# Minibinder variants against an HK97 gp10 family phage protein

The target is an HK97 gp10 family phage protein from Actinomycetes.

Target sequence: MSDAPTLSEAAQQFIDDMTAAGAPARADGPRILYDVVPVNGALARQVVTTGVSISEVESWPAVPPHWIHLPDTVRFEQTNIDSTDCAPGFVRHSRDYNYTDTSMQPARAWLSHVRGFLSIAILGEA

Starting binder: SSKKERMAEVMFKGVKENPKLYKEMQNGDLDFVYEHADMIVQQNDDLDPSEFMELFFKILEESGGNPEKVMEKLKELIEERKNQ

Modelled complex:
């Protein structure tokens, strides 16, 4: 049995689902981290470390997370942000998940949501 | 069929089968349009995501965001190859 702080069954399912979707995820204190490579937009083809609060995956996959943790250098025209559960140098952005496609594996759908959001990221102003 | 025709067929089917994508195009909700276009290409392992998204968004821009015009342009791409 694991001797680390126990993840809920739902949080472990999230990690397993993300790994199966090709984005290996790992618990890191109060958050889960994984890498995303956007397809288009200002960050296209760049590896972006992304996070989600463990508290937000407790109803996974029935209820997807709401906040996306991103490096604080990744900016958007207008989003609600805070630093709750974020790694140093990260903030989290409030982002509605407007789509559930039941034909798609939940983590693959989540990754498309994150890539979609990242496609509208802007470069920081000088 | 060519790779471009294959992508057009997948796009056409994806928009036709996804009423929310159609509505998101009408509303100009680009991040959700990107999200759902990404979902479509990620379900088709034979397609390159960068080429797919580049073509899709070129057609979307040329159509002024109008999904009916997007569907018309996709049909033209599919039918032009049949007449070759």
């Amino acid at each position: 049995m694991s001797d680390a702080p126990t993840l809920s069954e739902a949080a472990q399912q999230f990690i397993d689902d993300m790994t199966a979707a090709g984005a290996p995820a790992r618990a890191d204190g109060p958050r889960i981290l994984y890498d995303v490579v956007p397809v288009n937009g200002a960050l296209a083809r760049q590896v972006v470390t992304t996070g989600v609060s463990i508290s937000e995956v407790e109803s996974w996959p029935a209820v997807p997370p709401h906040w996306i943790h991103l490096p604080d250098t990744v900016r958007f025209e207008q989003t609600n942000i805070d630093s709750t559960d974020c790694a140093p140098g990260f903030v989290r952005h409030s982002r509605d998940y407007n789509y559930t496609d039941t034909s798609m594996q939940p983590a693959r759908a989540w990754l498309s949501h994150v890539r979609g959001f990242l496609s509208i990221a802007i470069l920081g102003e000088a | 069929s060519s790779k471009k025709e294959r992508m057009a067929e997948v796009m056409f089917k994806g928009v036709k089968e996804n009423p929310k994508l159609y509505k998101e195009m009408q509303n100009g909700d680009l991040d959700f349009v990107y999200e759902h276009a990404d979902m479509i290409v990620q379900q088709n392992d034979d397609l390159d995501p960068s080429e797919f998204m580049e073509l899709f968004f070129k057609i979307l821009e040329e159509s002024g965001g109008n999904p009916e015009k997007v569907m018309e342009k996709l049909k033209e791409l599919i039918e032009e190859r049949k007449n070759q």

Every structure and every effect on binding described here is predicted by computation, not measured.

## 1. N18S/H36L

The candidate N18S/H36L ranks far lower than its parent, the starting binder. In the parent, H36 on helix 3 rests against target Y99, and the loop residue N18 grazes the same ring. The candidate cannot be placed reliably on the target. Lost ring-to-ring packing is a possible cause, though neither mutation is tested alone.

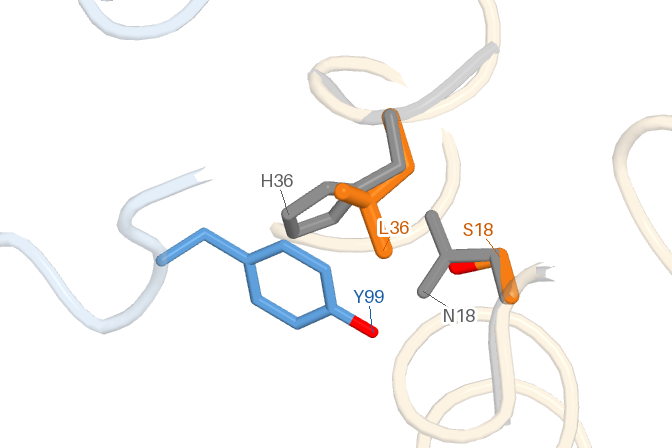
H36L and N18S overlaid on the parent's pose near target Y99, with old side chains gray, new ones orange and target residues blue. The close-ups each come from a single predicted structure, whose polar contacts are dashed; the description keeps to bonds found in a majority of the models.

## 2. D38S/M39T

D38S/M39T is predicted to impair binding severely. On the parent's helix 3, D38 forms a hydrogen bond to target S112 and a salt bridge to R115, while M39 lies against target M104, A109 and S112. No dependable complex emerges for the candidate, plausibly because serine lacks the charge and threonine lacks methionine's nonpolar reach.

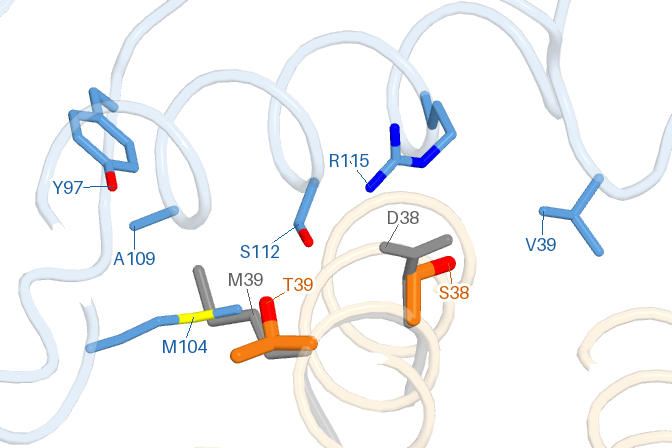
D38S and M39T overlaid on the parent's pose, with target M104, A109, S112 and R115.

## 3. F32K/S50E

With F32K/S50E, the design is expected to be a much stronger binder. On helix 4, S50 only brushes target V39 and R45, whereas the longer, negative E50 lies along R45 and forms a salt bridge with it. On helix 3, F32 leans on target N98, but K32 has no steady partner in this model. The charge pair is an appealing explanation, although either mutation may contribute. This candidate becomes the parent.

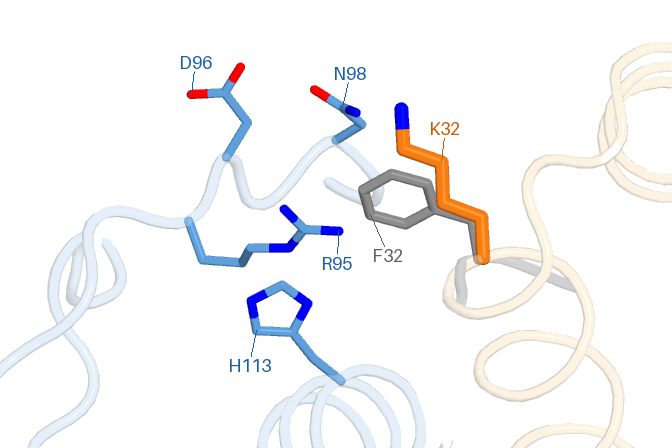
F32K with target R95, D96, N98 and H113.

## 4. D31A

D31A is predicted to improve binding. This helix 3 position gives up a salt bridge to target R95 but stays against target I120, and binder E50 gains contact with target V39. Alanine favors helices and avoids placing a charge beside a nonpolar side chain, which may outweigh the lost salt bridge. D31A is carried forward.

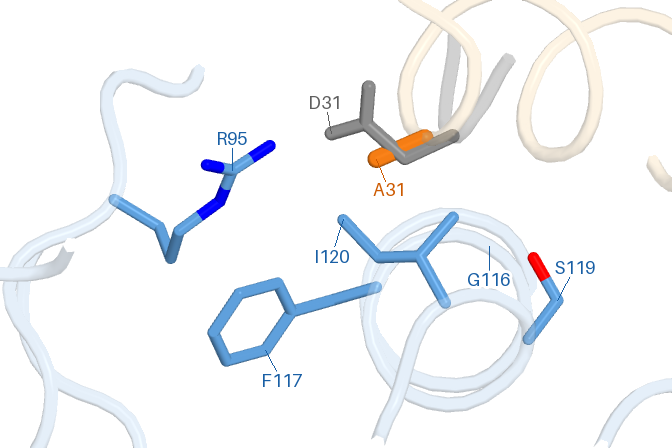
D31A with target R95, G116, F117, S119 and I120.

## 5. M39Q/Q42E

M39Q/Q42E ranks lower than the parent. Binder Q39 still reaches target M104 but loses A109 and S112. Binder E42 keeps a backbone hydrogen bond with target R108, touches M104 and adds salt bridges to R108 and R115. One reading is that new charge pairs cannot repay the loss of methionine's nonpolar packing.

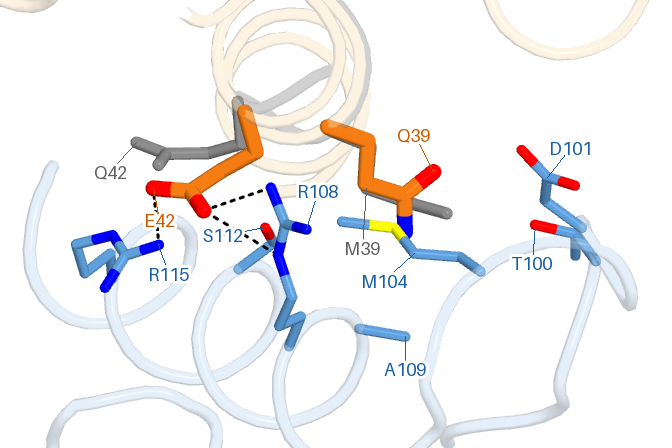
M39Q and Q42E with target M104, R108, A109, S112 and R115.

## 6. D29Q/M39I

D29Q/M39I is expected to hurt badly. The parent's loop residue D29 only skims target R95, while M39 fits against target M104, A109 and S112. The candidate's placement is uncertain. Isoleucine is nonpolar too, but its shorter, branched shape may fit poorly; an effect of D29Q cannot be excluded.

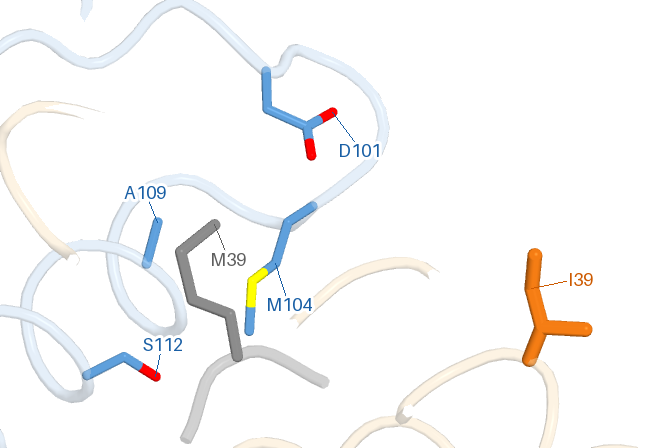
M39I overlaid on the parent's pose, with target M104, A109 and S112.

## 7. K20T/L30Y

K20T/L30Y is expected to give a weaker binder. On helix 2, T20 loses lysine's faint contact with target N98 and D101. On helix 3, position 30 trades a glancing contact with target I120 for one with S119. Binder Y34 gains contacts with target N40 and R115 and a hydrogen bond to the V39 backbone, while binder P49 leaves V39. These mixed changes do not clearly explain the result.

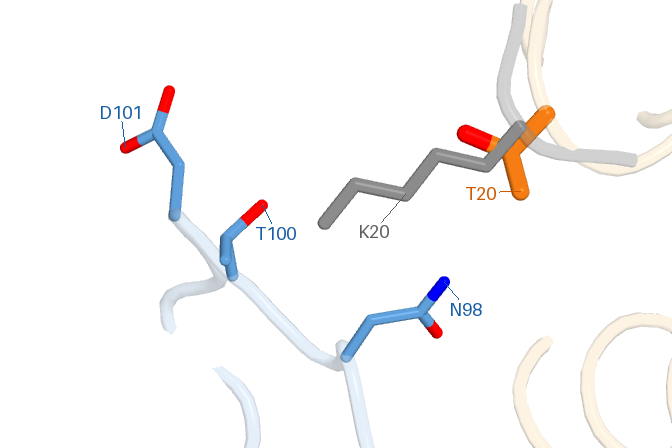
K20T with target N98, T100 and D101.

## 8. M53F

M53F is predicted to impair binding. On helix 4, methionine touches target V39 and N40, but phenylalanine keeps only V39. Binder F57 picks up N40, yet P49 and E50 lose their packing against V39, and E50 also loses its packing against target R45. The rigid ring may keep this helix from settling as it does with flexible methionine.

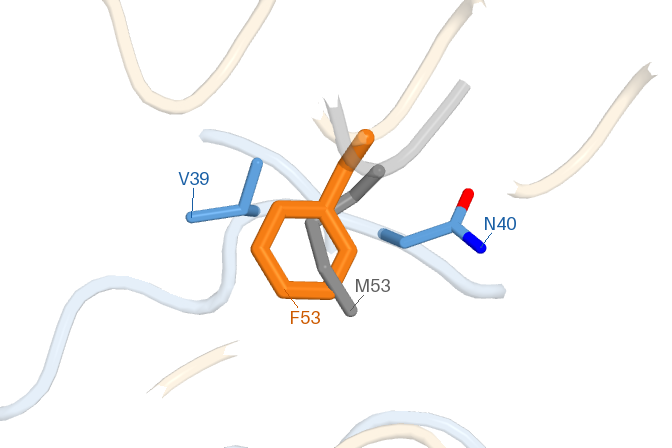
M53F with target V39 and N40.

## 9. E35N

The E35N candidate ranks far lower. In the parent, E35 extends from helix 3 to lie against target S112 and H113 and hydrogen-bond to H113. With asparagine, no reliable binding arrangement is found. This single mutation suggests that the site needs glutamate's length, its charge or both.

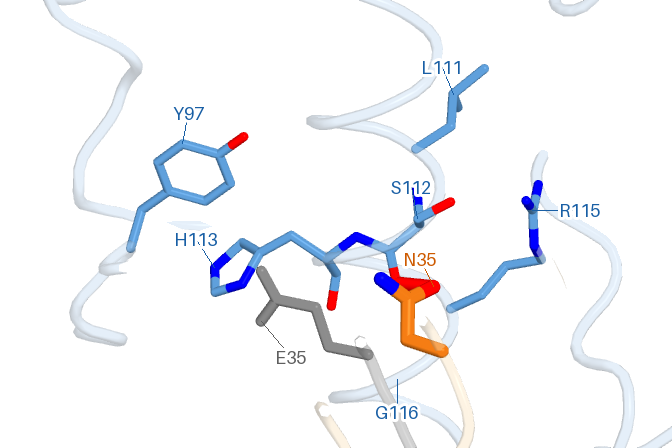
E35N with target Y97, S112, H113 and R115.

## 10. Y34L/Q42D

A much weaker binder is expected from Y34L/Q42D. On the parent's helix 3, Y34 rests on target S119 and Q42 makes a backbone hydrogen bond with target R108. The candidate's contacts are too uncertain to interpret. Leucine removes a broad aromatic surface, and aspartate is shorter and less suited to a helix than glutamine, so either could be responsible.

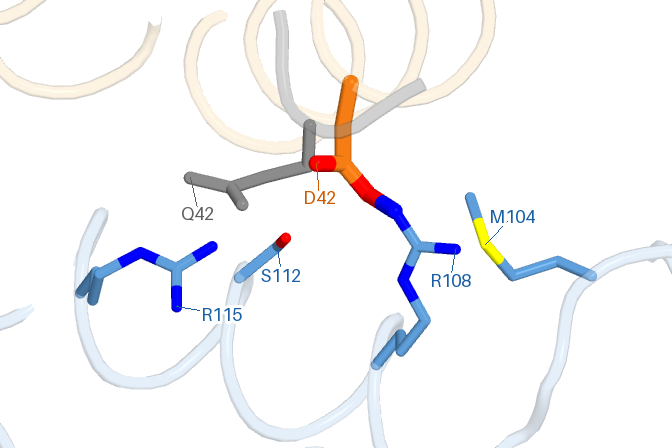
Q42D with target M104, R108, S112 and R115.

## 11. K20R/Q42K

K20R/Q42K is predicted to impair binding greatly. Binder R20 stays at the margin, near target N98 and T100. K42 loses the backbone hydrogen bond with target R108 and brings a positive charge close to target R115. Binder E50 also loses its packing against target V39 and R45. Charge repulsion is a reasonable inference, though Q42K is not tested alone.

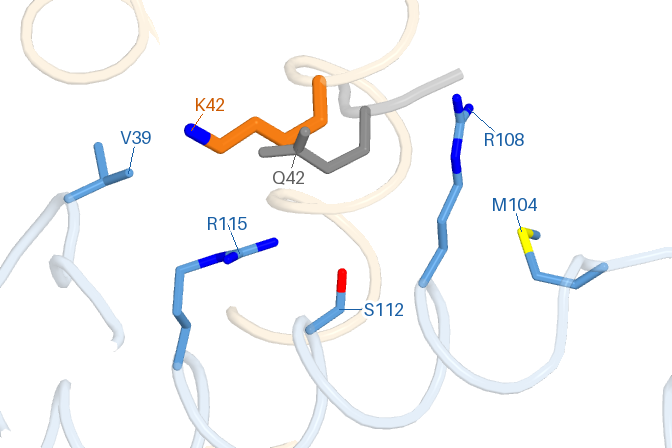
Q42K with target M104, R108, S112 and R115.

## 12. E24A/F57Q

E24A/F57Q ranks higher than the parent. Position 24, on helix 2, has no steady target contact before or after. On helix 4, F57 has none either, and Q57 just grazes target N40, while binder E50 loses contact with target V39. The contacts do not explain the gain, which might arise within the binder itself. Both mutations pass into the new parent.

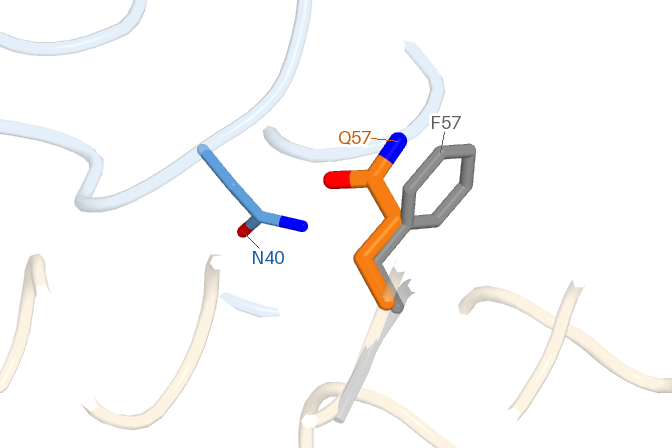
F57Q with target N40.

## 13. E35Y/Q57H

E35Y/Q57H is expected to hurt. Binder Y35 stays against target S112 and H113 and adds Y97, but the hydrogen bond to H113 disappears. H57, like glutamine, only brushes target N40. Elsewhere, binder Y34 meets N40 and E54 forms a salt bridge with target R45, while P49 leaves target V39 and K32 loses the hydrogen bond it makes to the target's D96 backbone in the current parent. The added contacts may not make up for the lost hydrogen bonds.

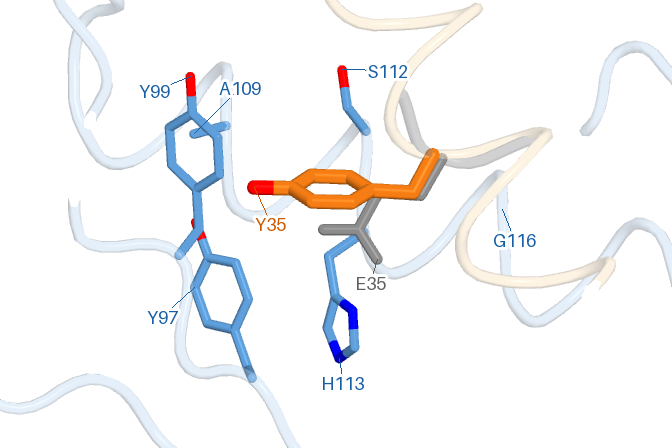
E35Y with target Y97, S112 and H113.

## 14. D38S/M39V

With D38S/M39V, the design ranks far lower. It has no trustworthy placement on the target. As in candidate 2, serine cannot supply the salt bridge to target R115, and a short, branched residue at binder position 39 probably cannot span target M104, A109 and S112.

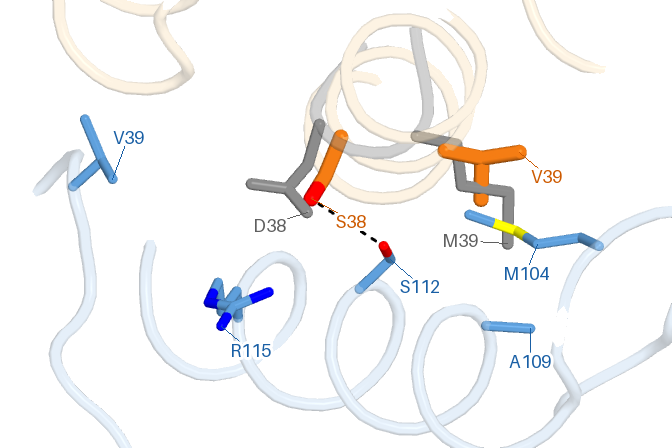
D38S and M39V overlaid on the parent's pose, with target M104, A109, S112 and R115.

## 15. Q26E/D38M

Q26E/D38M is expected to be a far weaker binder. Position 26, on helix 2, makes no lasting target contact in either form. Binder M38 lies against target V39, S112 and R115 but loses aspartate's hydrogen bond and salt bridge. Binder Q42 gains a hydrogen bond to S112, and E50 regains V39. The likeliest reading is that these contacts cannot replace aspartate's polar interactions, although Q26E may also matter.

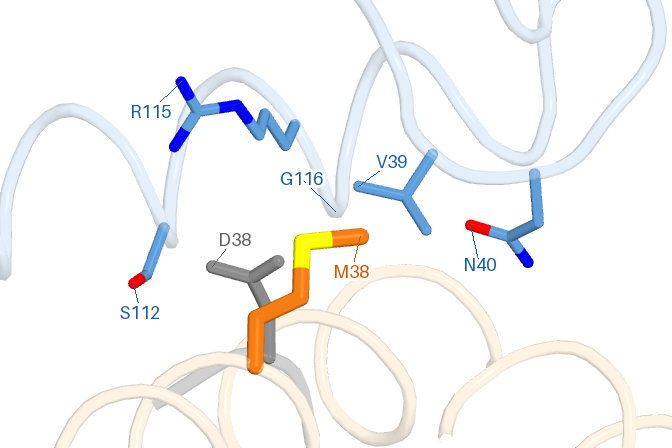
D38M with target V39, S112 and R115.

## 16. K20D/Q57S

K20D/Q57S leaves predicted binding about the same. Binder position 20 goes from skimming target N98 and T100 to skimming T100 alone. S57 remains in light contact with target N40, which binder Y34 now also meets. These peripheral positions seem to tolerate the pair, unless opposing effects cancel. The parent is retained.

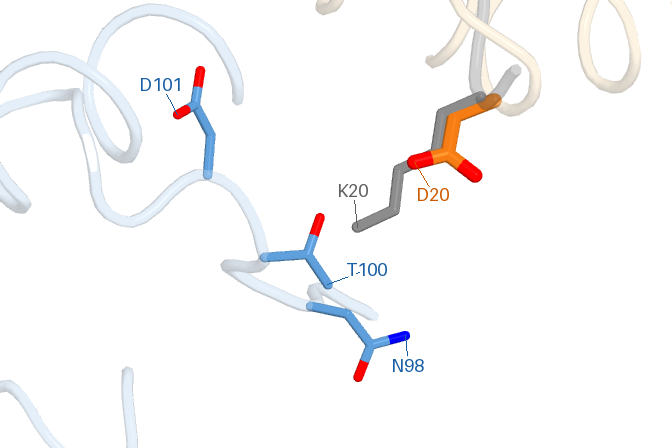
K20D with target N98, T100 and D101.

## 17. D38M/M39I

D38M/M39I is predicted to impair binding sharply. No convincing complex is obtained. Methionine cannot reproduce the polar bonds from D38 to target S112 and R115, and isoleucine may fit target M104 and A109 poorly. The result agrees with candidates 6 and 15, without separating the two effects.

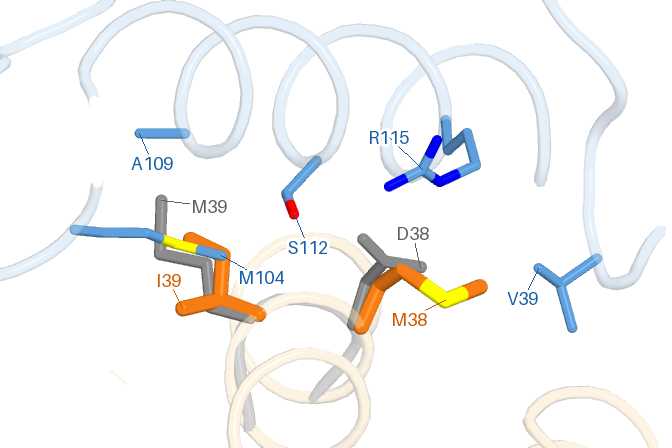
D38M and M39I overlaid on the parent's pose, with target M104, A109, S112 and R115.

## What the target wants from a binder

The best design is candidate 12, which carries E24A/D31A/F32K/S50E/F57Q. It ranks far higher than the starting binder, and its interface is predicted with confidence.

Final binder: SSKKERMAEVMFKGVKENPKLYKAMQNGDLAKVYEHADMIVQQNDDLDPEEFMELFQKILEESGGNPEKVMEKLKELIEERKNQ

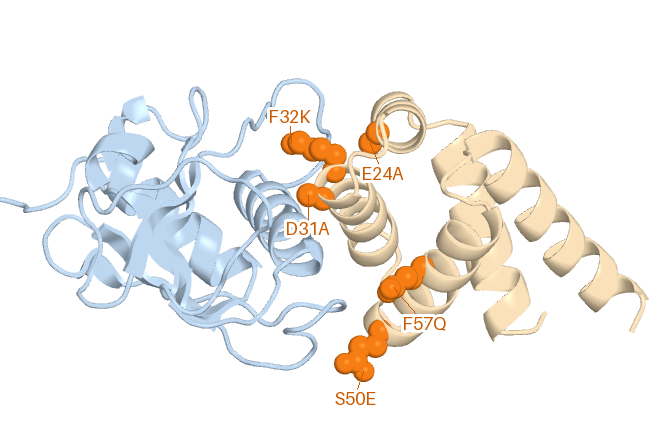
The whole final complex, with the target pale blue, the binder pale orange and side chains that differ from the start as orange spheres.

The predictions favor an interface built around binder helix 3. It presents glutamate at 35 to hydrogen-bond with target H113, aspartate at 38 to engage target S112 and R115, and a long, flexible methionine at 39 to cover target M104 and A109. The evidence for 38 and 39 is consistent but comes from paired mutations. Alanine is preferred to aspartate at 31, beside target I120. Binder Y34 and Q42 are also worth keeping, for their contacts with target S119 and R108.

On helix 4, the predictions favor methionine over phenylalanine at 53, with P49 alongside it against target V39. Glutamate at 50, facing target R45, is favored together with lysine at 32 on helix 3. Alanine at 24 and glutamine at 57 are likewise favored as a pair, for reasons the contacts leave open.

The predictions argue against replacing E35, removing the charge at 38, putting branched or polar residues at 39, and placing a positive charge at 42 near target R115. An added salt bridge or aromatic contact does not by itself mean better predicted binding, so weigh each against the interactions it displaces.